A tryptophan, the only one at the binding site, lay in a helix of the target, an imelysin-like domain-containing protein from Actinomyces graevenitzii. The surrounding helices and loops offered a mixture of nonpolar, polar and charged side chains to a 91-residue minibinder. All structures described here were modeled, and every binding outcome was a prediction drawn from those models, not a measurement.

Target sequence: MALICASVLTGCSSGTPKAGTINTQPASDGCAAMDKVYVSALKESSTGKTFSSLPKDASPEVKQASWQAFTVTLNTDYRAKFTKAAAKDKTAQAALGALGTYATLSAQISDGKLSEFANPTQAEADLKIGRTPTPNPTYVQAVNKLADAGATLAKCMPHWPVAF

Starting binder sequence: NSSSSSLSKKGQEKRIKRFKKRKKIKKKLKDLVKKLKKKIKKIEGKDKKSKRDKKRLKTLKKELKKVKKVLEIPTKAMQFIKGILGVDFDD

Predicted starting complex, target first:
């Protein structure tokens, strides 16, 4: 009699402690491994140390610039470690893709490669006279993708972006 | 060089300037929202509204909707730093 193993107890459960089943990791071991890589990078990398040691009263602008430098480090120096952590776990593989998207778009936005408005000169004139400037749809799309990538990372890695 | 996308101090200063500029744009859009809301409230508070008042109210509400939509752009671009401000690592 081959109980389905589990059946054990009758009825198998799909029940709550499905935790007791073979499929034990609902969120993902790969995400936990990625989170360890993230925390290590924050503590050990030059850009991570710079970001995490900023004074409490550092301006939001300085904090953002330091954060962006750190995200470049994550997607370059730590990319291989993240890839290894994400192996064999589809949830973590999605987060790995989100990390690449996040770092790329964050860099494009921070480096000024995407204009916020279709015509930046006209947008300045519009704001002076109280008119609504016309957004750049490419920039809007990039910001939305950045936000979506950040949400995916936060679901996967508990410390992302930082323990809020 | 490359664009100052490097991790150099000069590259970081340029990023800080861009963030400050985006912050100023967000503030101007918020101020525009406040001004439009104030004008709308003044007209809505009238006991009697002329035909011109009703037409002006329609125009102001349409413009307010546009400004709120544009304001979402800098707000989303800044969202990811909100939690950064409170981080404290003990180790």
């Amino acid at each position: 009699m081959a109980l389905i193993c589990a059946s054990v107890l009758t009825g198998c459960s799909s029940g709550t402690p499905k935790a007791g089943t073979i499929n034990t990791q609902p969120a993902s071991d790969g995400c936990a491994a990625m989170d360890k890589v993230y925390v290590s990078a924050l503590k050990e990398s030059s850009t991570g140390k710079t970001f995490s040691s900023l004074p409490k009263d550092a301006s939001p602008e300085v904090k953002q610039a330091s954060w962006q430098a750190f995200t470049v480090t994550l997607n370059t120096d730590y990319r291989a470690k993240f890839t290894k952590a994400a192996a064999k776990d589809k949830t973590a593989q999605a987060a790995l893709g989100a990390l690449g998207t996040y770092a790329t778009l964050s860099a494009q936005i921070s480096d000024g490669k995407l204009s916020e408005f279709a015509n930046p000169t006209q947008a300045e004139a519009d704001l002076k006279i109280g008119r609504t400037p016309t957004p750049n749809p490419t920039y809007v799309q990039a910001v939305n993708k950045l936000a979506d990538a950040g949400a995916t990372l936060a679901k996967c890695m508990p410390h992302w972006p930082v323990a809020f | 060089n490359s664009s100052s996308s490097s991790l150099s101090k000069k590259g970081q200063e340029k990023r800080i300037k861009r963030f400050k500029k985006r912050k100023k744009i967000k503030k101007k859009l918020k101020d525009l929202v406040k001004k439009l809301k104030k004008k709308i409230k003044k007209i809505e508070g009238k006991d009697k509204k002329s035909k011109r008042d009703k037409k002006r109210l329609k125009t102001l509400k349409k413009e307010l909707k546009k400004v709120k939509k544009v304001l979402e752009i800098p707000t989303k671009a800044m969202q990811f730093i909100k939690g950064i401000l409170g981080v404290d690592f003990d180790d």

The starting binder, which served as the first working design, met the target mainly through its second and third helices.

L85P, in the binder's C-terminal loop, probably made no difference to binding. The leucine had rested against target K63, whereas proline found no steady partner. Elsewhere, the backbone of binder F80 gained a hydrogen bond to target Y102, and binder I16 lost touch with target A65. The mutation was not kept.

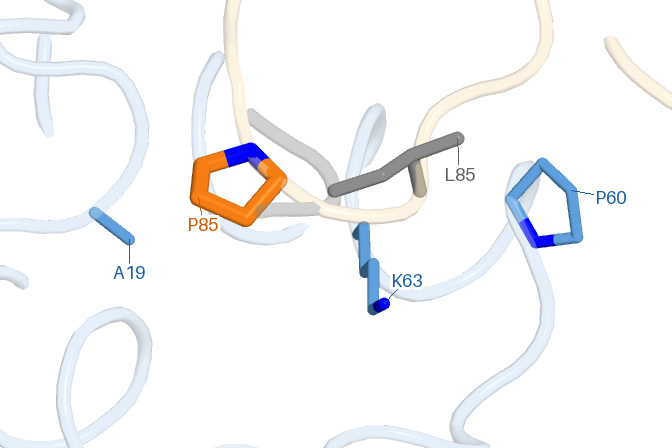
L85P beside target A19, P60 and K63, with the old side chain in gray, the new one in orange and target residues in blue. Here and below, any dashes link polar atoms that lie close in one sampled model; the discussion ignores those that don't recur across predictions.

When I16M, L29V and L32T were introduced into helix 2, predicted binding declined sharply. Binder I16 had lain against target E61, V62 and A65, while the two leucines had covered target L127, P133 and G130. The variant could not be placed reliably on the target. Shortening both leucines may have removed useful packing, but their effect was inseparable from that of I16M.

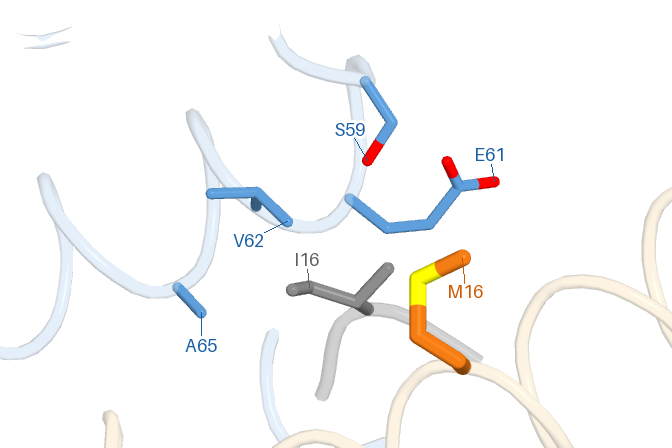
I16M with target S59, E61, V62 and A65.

With R15Y, E63A and F89L, the binder's modeled hold loosened greatly, and no dependable complex emerged. In helix 2, R15 had formed a salt bridge with target D111 and a hydrogen bond with target Q68. In helix 3, E63 had hydrogen-bonded to target T132, and loop residue F89 had touched target L42. Removing polar anchors from both helices was a plausible cause.

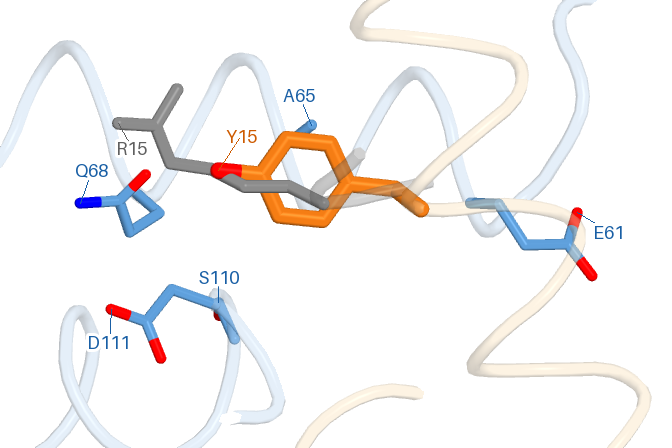
R15Y with target E61, A65, Q68, S110 and D111.

After E63F alone, computed binding deteriorated severely, leaving the binder's position uncertain. The glutamate had hydrogen-bonded to both the backbone and the side chain of target T132. A phenyl ring cannot replace those bonds, which suggested that this target loop needed a polar partner, had little room for an aromatic one, or both.

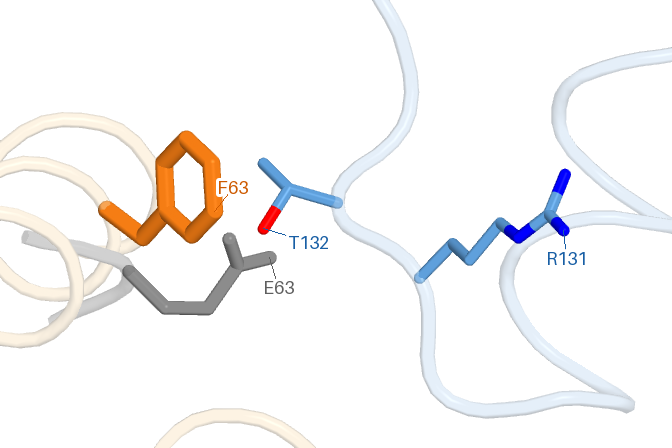
E63F beside target R131 and T132.

The Q12E, R18K and K66P form was predicted to grip the target far less tightly and had no well-defined docking. In helix 2, Q12 had hydrogen-bonded to the target backbone at A65, and binder R18 had done so at target S110 and D111. Binder K66 had leaned on target T132. Proline lacks a backbone amide hydrogen and may have distorted helix 3, although it was not tested alone.

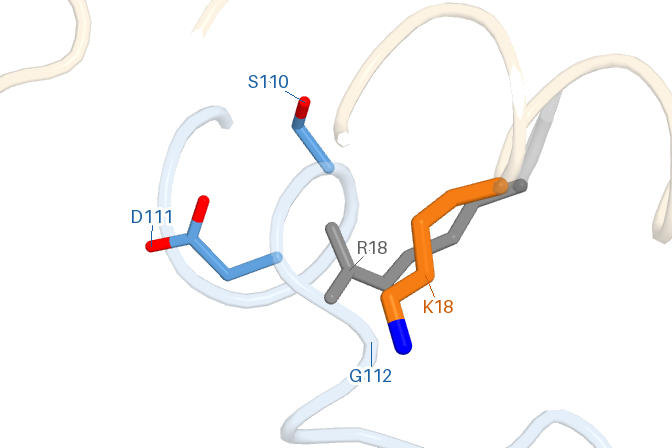
R18K beside target S110, D111 and G112.

Together, L7E, L32E and I84A probably impaired binding. In helix 1, glutamate gave up the contact that L7 had made with target A69, while binder E32 still reached target G130. In the loop, alanine met target P161 in place of the target aromatics F51 and W67. Reduced nonpolar packing may have explained the decline. The starting sequence remained the working design.

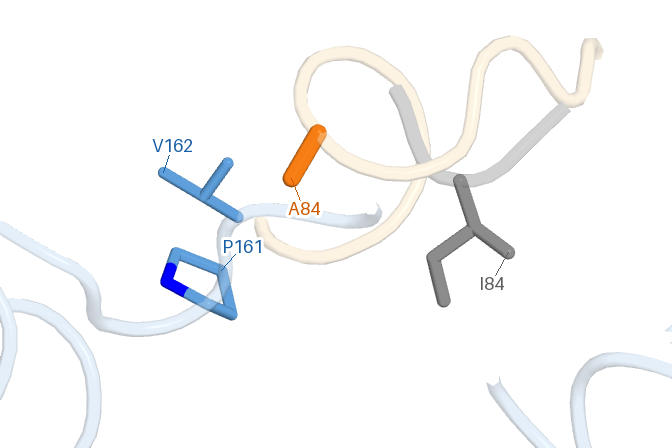
I84A near target P161 and V162, with the old binder superimposed on the new pose.

When R18N, L85P and D88P were introduced, predicted binding improved. Asparagine preserved the hydrogen bonds to the backbone of target S110 and D111 without arginine's additional packing, and neither loop proline made a steady contact. The binder shifted, and its R22 lost a salt bridge to target E116. These contacts did not explain the gain, though the prolines may have stiffened the loop. All three mutations were carried forward.

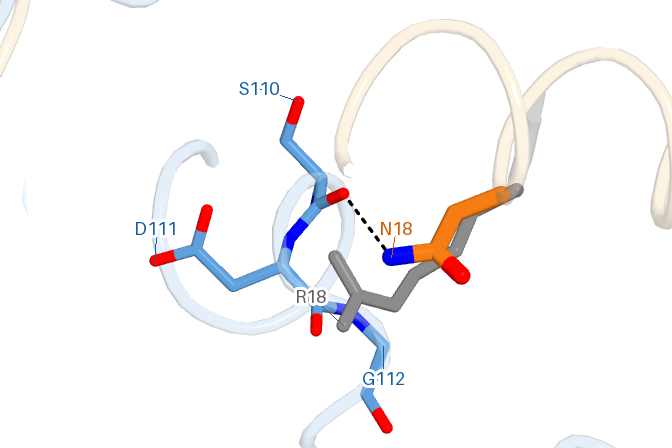
R18N beside target S110, D111 and G112.

With Q79M, V87L and F89D, the computed hold on the target was essentially unchanged. Binder Q79, in helix 3, and F89, in the loop, had only grazed target F164 and S52, and their replacements engaged nothing consistently. The new leucine reached target P60 and K63, but binder A77 left target V143 as the pose moved. This exchange was not retained.

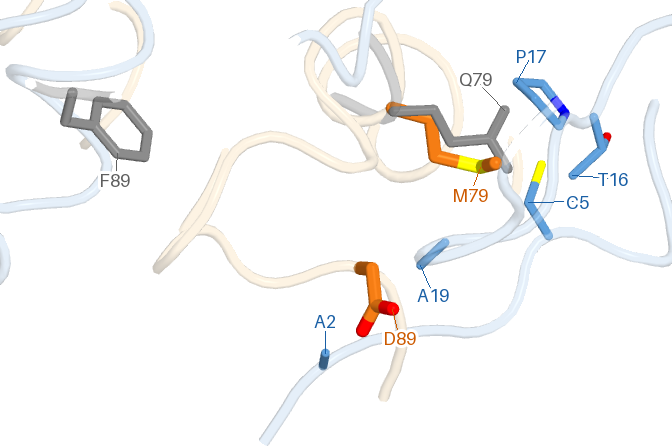
F89D and Q79M with target A2, C5, T16, P17 and A19, the old binder overlaid on the new pose.

Predicted binding after K23M remained comparable. This helix 2 lysine had formed a salt bridge with target E61, which methionine only brushed. The pose adjusted, adding contacts between the binder's loop and target K63 while shedding others. The salt bridge thus seemed dispensable or readily offset, and the working design kept its lysine.

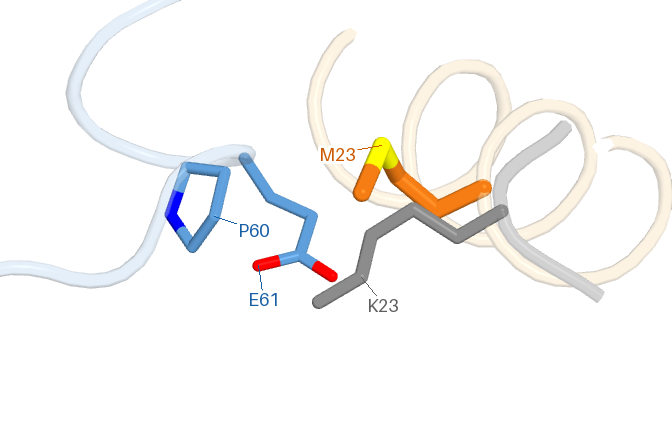
K23M beside target P60 and E61.

The D90E form was expected to grip the target about as tightly as the working design. Neither acid made a lasting target contact from this position near the binder's C terminus, so an extra methylene presumably had little to act on. Aspartate was retained.

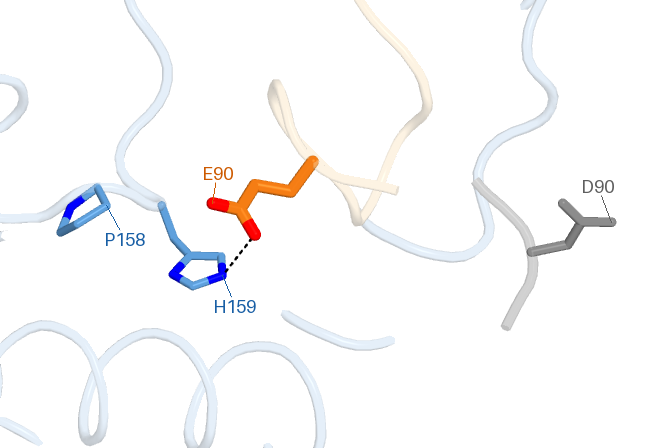
D90E with target P158 and H159, the old binder overlaid on the new pose.

S3A, I16F and K23P in combination probably impaired binding severely, and the model gave no trustworthy arrangement. Binder S3, in helix 1, had lacked a steady partner, whereas I16 had packed against target E61 and V62. Since methionine had been tolerated at position 23, losing that salt bridge seemed a less likely cause than a proline within helix 2 or crowding by phenylalanine.

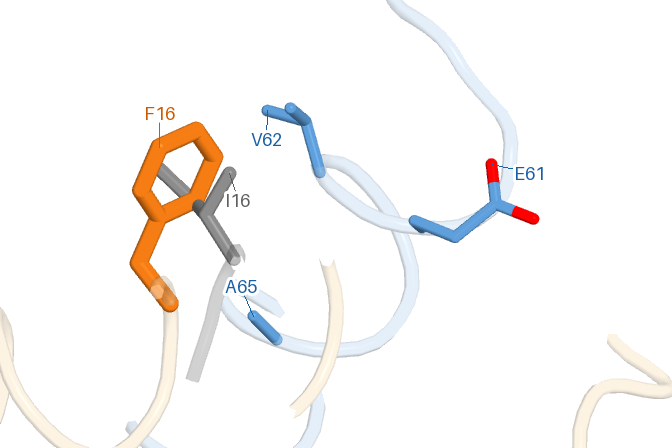
I16F beside target E61, V62 and A65.

When F80L was introduced into helix 3, modeled binding improved. In the working design, phenylalanine had merely skimmed target A163 and F164. Leucine settled against target L146 and A147, its backbone hydrogen-bonded to target Y102, and binder I81 traded target W67 for S106. The smaller, branched side chain apparently fitted better between the target helices. A bond to Y102 had appeared with L85P without benefit, so packing may have mattered more. F80L joined the working design.

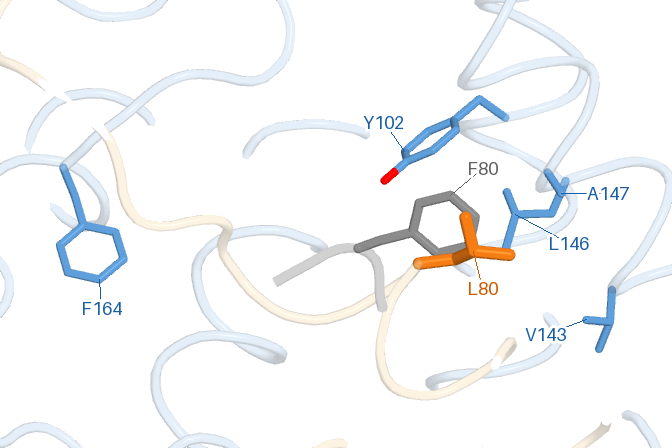
F80L among target Y102, V143, L146, A147 and F164.

With I73L, A77N and I81V, all in helix 3, the predicted hold loosened markedly. Leucine kept target Y139 and V140 but lost P135. Asparagine made only glancing contacts where alanine had fitted against target Y139 and V143, and valine no longer reached target S106 or I109. Binder L80 also lost its bond to target Y102. This largely nonpolar face seemed sensitive to shape and polarity, though no single mutation could be blamed.

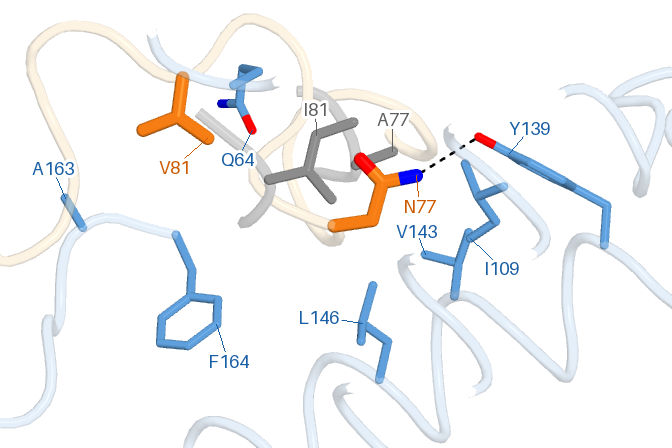
I81V and A77N near target Q64, I109, Y139, V143 and L146, with the old binder superimposed on the new pose.

After I16E, R22M and K66A, computed binding deteriorated greatly. The new glutamate sat close to target E61, replacing isoleucine's packing with a likely repulsion. Methionine touched target E116 but lacked arginine's hydrogen bond to the backbone of target I109, and alanine scarcely reached target T132. The binder also shifted its Q12 away from target A65. The charge clash was a reasonable, though unisolated, explanation.

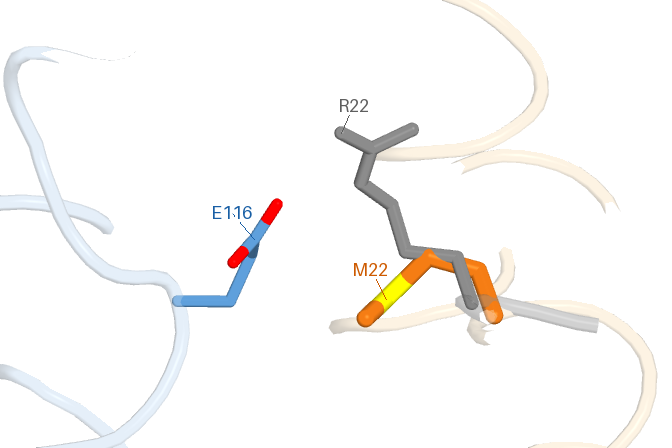
R22M beside target E116, with the old binder superimposed on the new pose.

The R15N, R22Y and F89N form was predicted to grip far less tightly, with no credible placement on the target. Binder F89 had by then no steady contact, which directed suspicion toward the two helix 2 arginines. Short, neutral asparagine could not reproduce the salt bridge from binder R15 to target D111, and tyrosine put a rigid ring where binder R22 had met target I109 and E116.

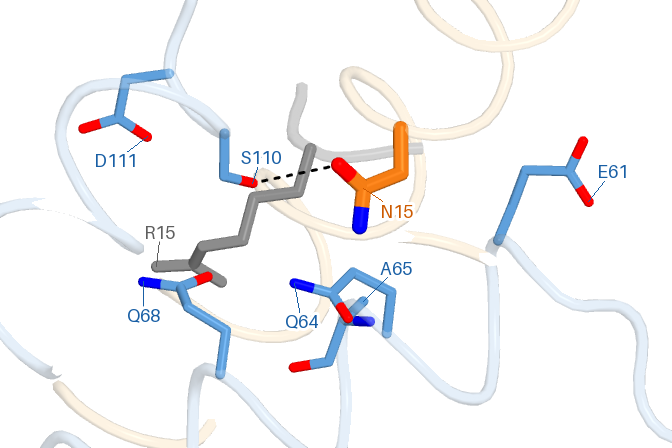
R15N with target E61, Q64, A65, Q68, S110 and D111.

R22Y, V70Y and I73W together probably weakened binding by a wide margin. Binder Y22 kept the hydrogen bond to target I109, and in helix 3, Y70 still met target T132 and P135, but W73 lost target Y139. As the pose moved, binder L29 left target P133 and binder E63 lost its bond to the backbone of target T132. The added bulk may have displaced neighboring anchors. The working design stood unchanged.

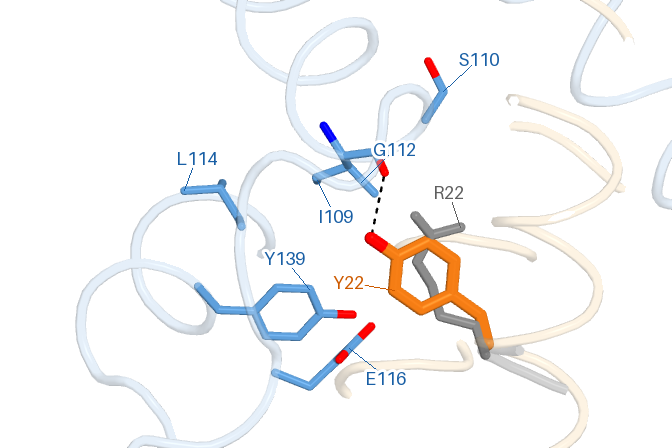
R22Y among target I109, S110, G112, L114, E116 and Y139.

When R22M, V67A and I81L were introduced, predicted binding improved. Methionine retained only the packing against target I109, and alanine, in helix 3, nearly lost contact with target T132. Leucine kept target S106 and I109 and added a hydrogen bond from its backbone to target Q68. Binder L32 reached target T132, while binder Q12 left target A65. Better seating of helix 3 may have outweighed the losses, although no mutation was isolated. All three were kept, and the result suggested that R22M alone had not caused the earlier decline.

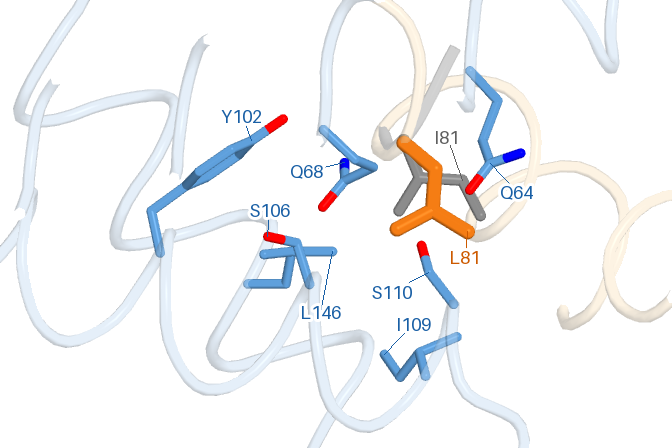
I81L among target Q64, Q68, Y102, S106, I109, S110 and L146.

This variant was the best overall and was predicted to bind far better than the starting binder. It carried R18N, R22M, V67A, F80L, I81L, L85P and D88P.

Final binder sequence: NSSSSSLSKKGQEKRIKNFKKMKKIKKKLKDLVKKLKKKIKKIEGKDKKSKRDKKRLKTLKKELKKAKKVLEIPTKAMQLLKGIPGVPFDD

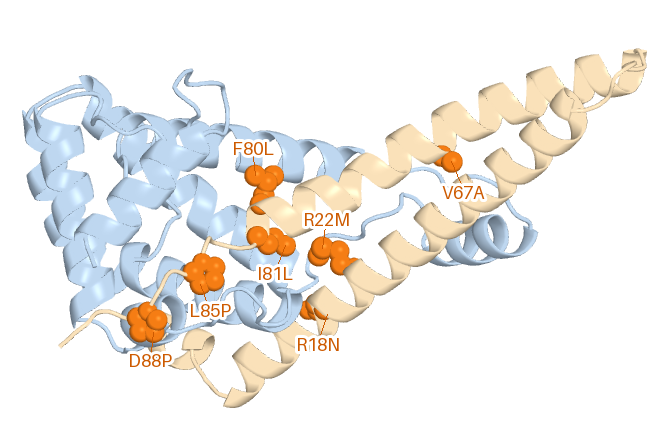
The final complex, with the target in pale blue, the binder in pale orange and side chains that differ from the start as orange spheres.

Overall, the predictions favored two helices that combined polar anchors with moderately sized nonpolar side chains. On binder helix 2, they favored arginine at 15 for target D111, a hydrogen-bond donor at 18 for the backbone of target S110 and D111, and nonpolar residues at 16, 29 and 32. Methionine sufficed at 22, against target I109. On helix 3, they favored glutamate at 63 for target T132, followed by V70, I73, A77, L80 and L81 along the surface formed by target P135, Y139, V143, L146 and I109. Single mutations supported the choices at binder positions 63 and 80, whereas the others rested on combined changes.

Binder position 23 accepted methionine, and much of the C-terminal loop tolerated substitution, although I84 and G86 ultimately formed backbone hydrogen bonds with the target's C-terminal segment. The predictions disfavored variants that removed the R15 or E63 anchors, placed proline within either long helix, set an acid beside target E61, or introduced large aromatic or polar side chains along the nonpolar face of helix 3.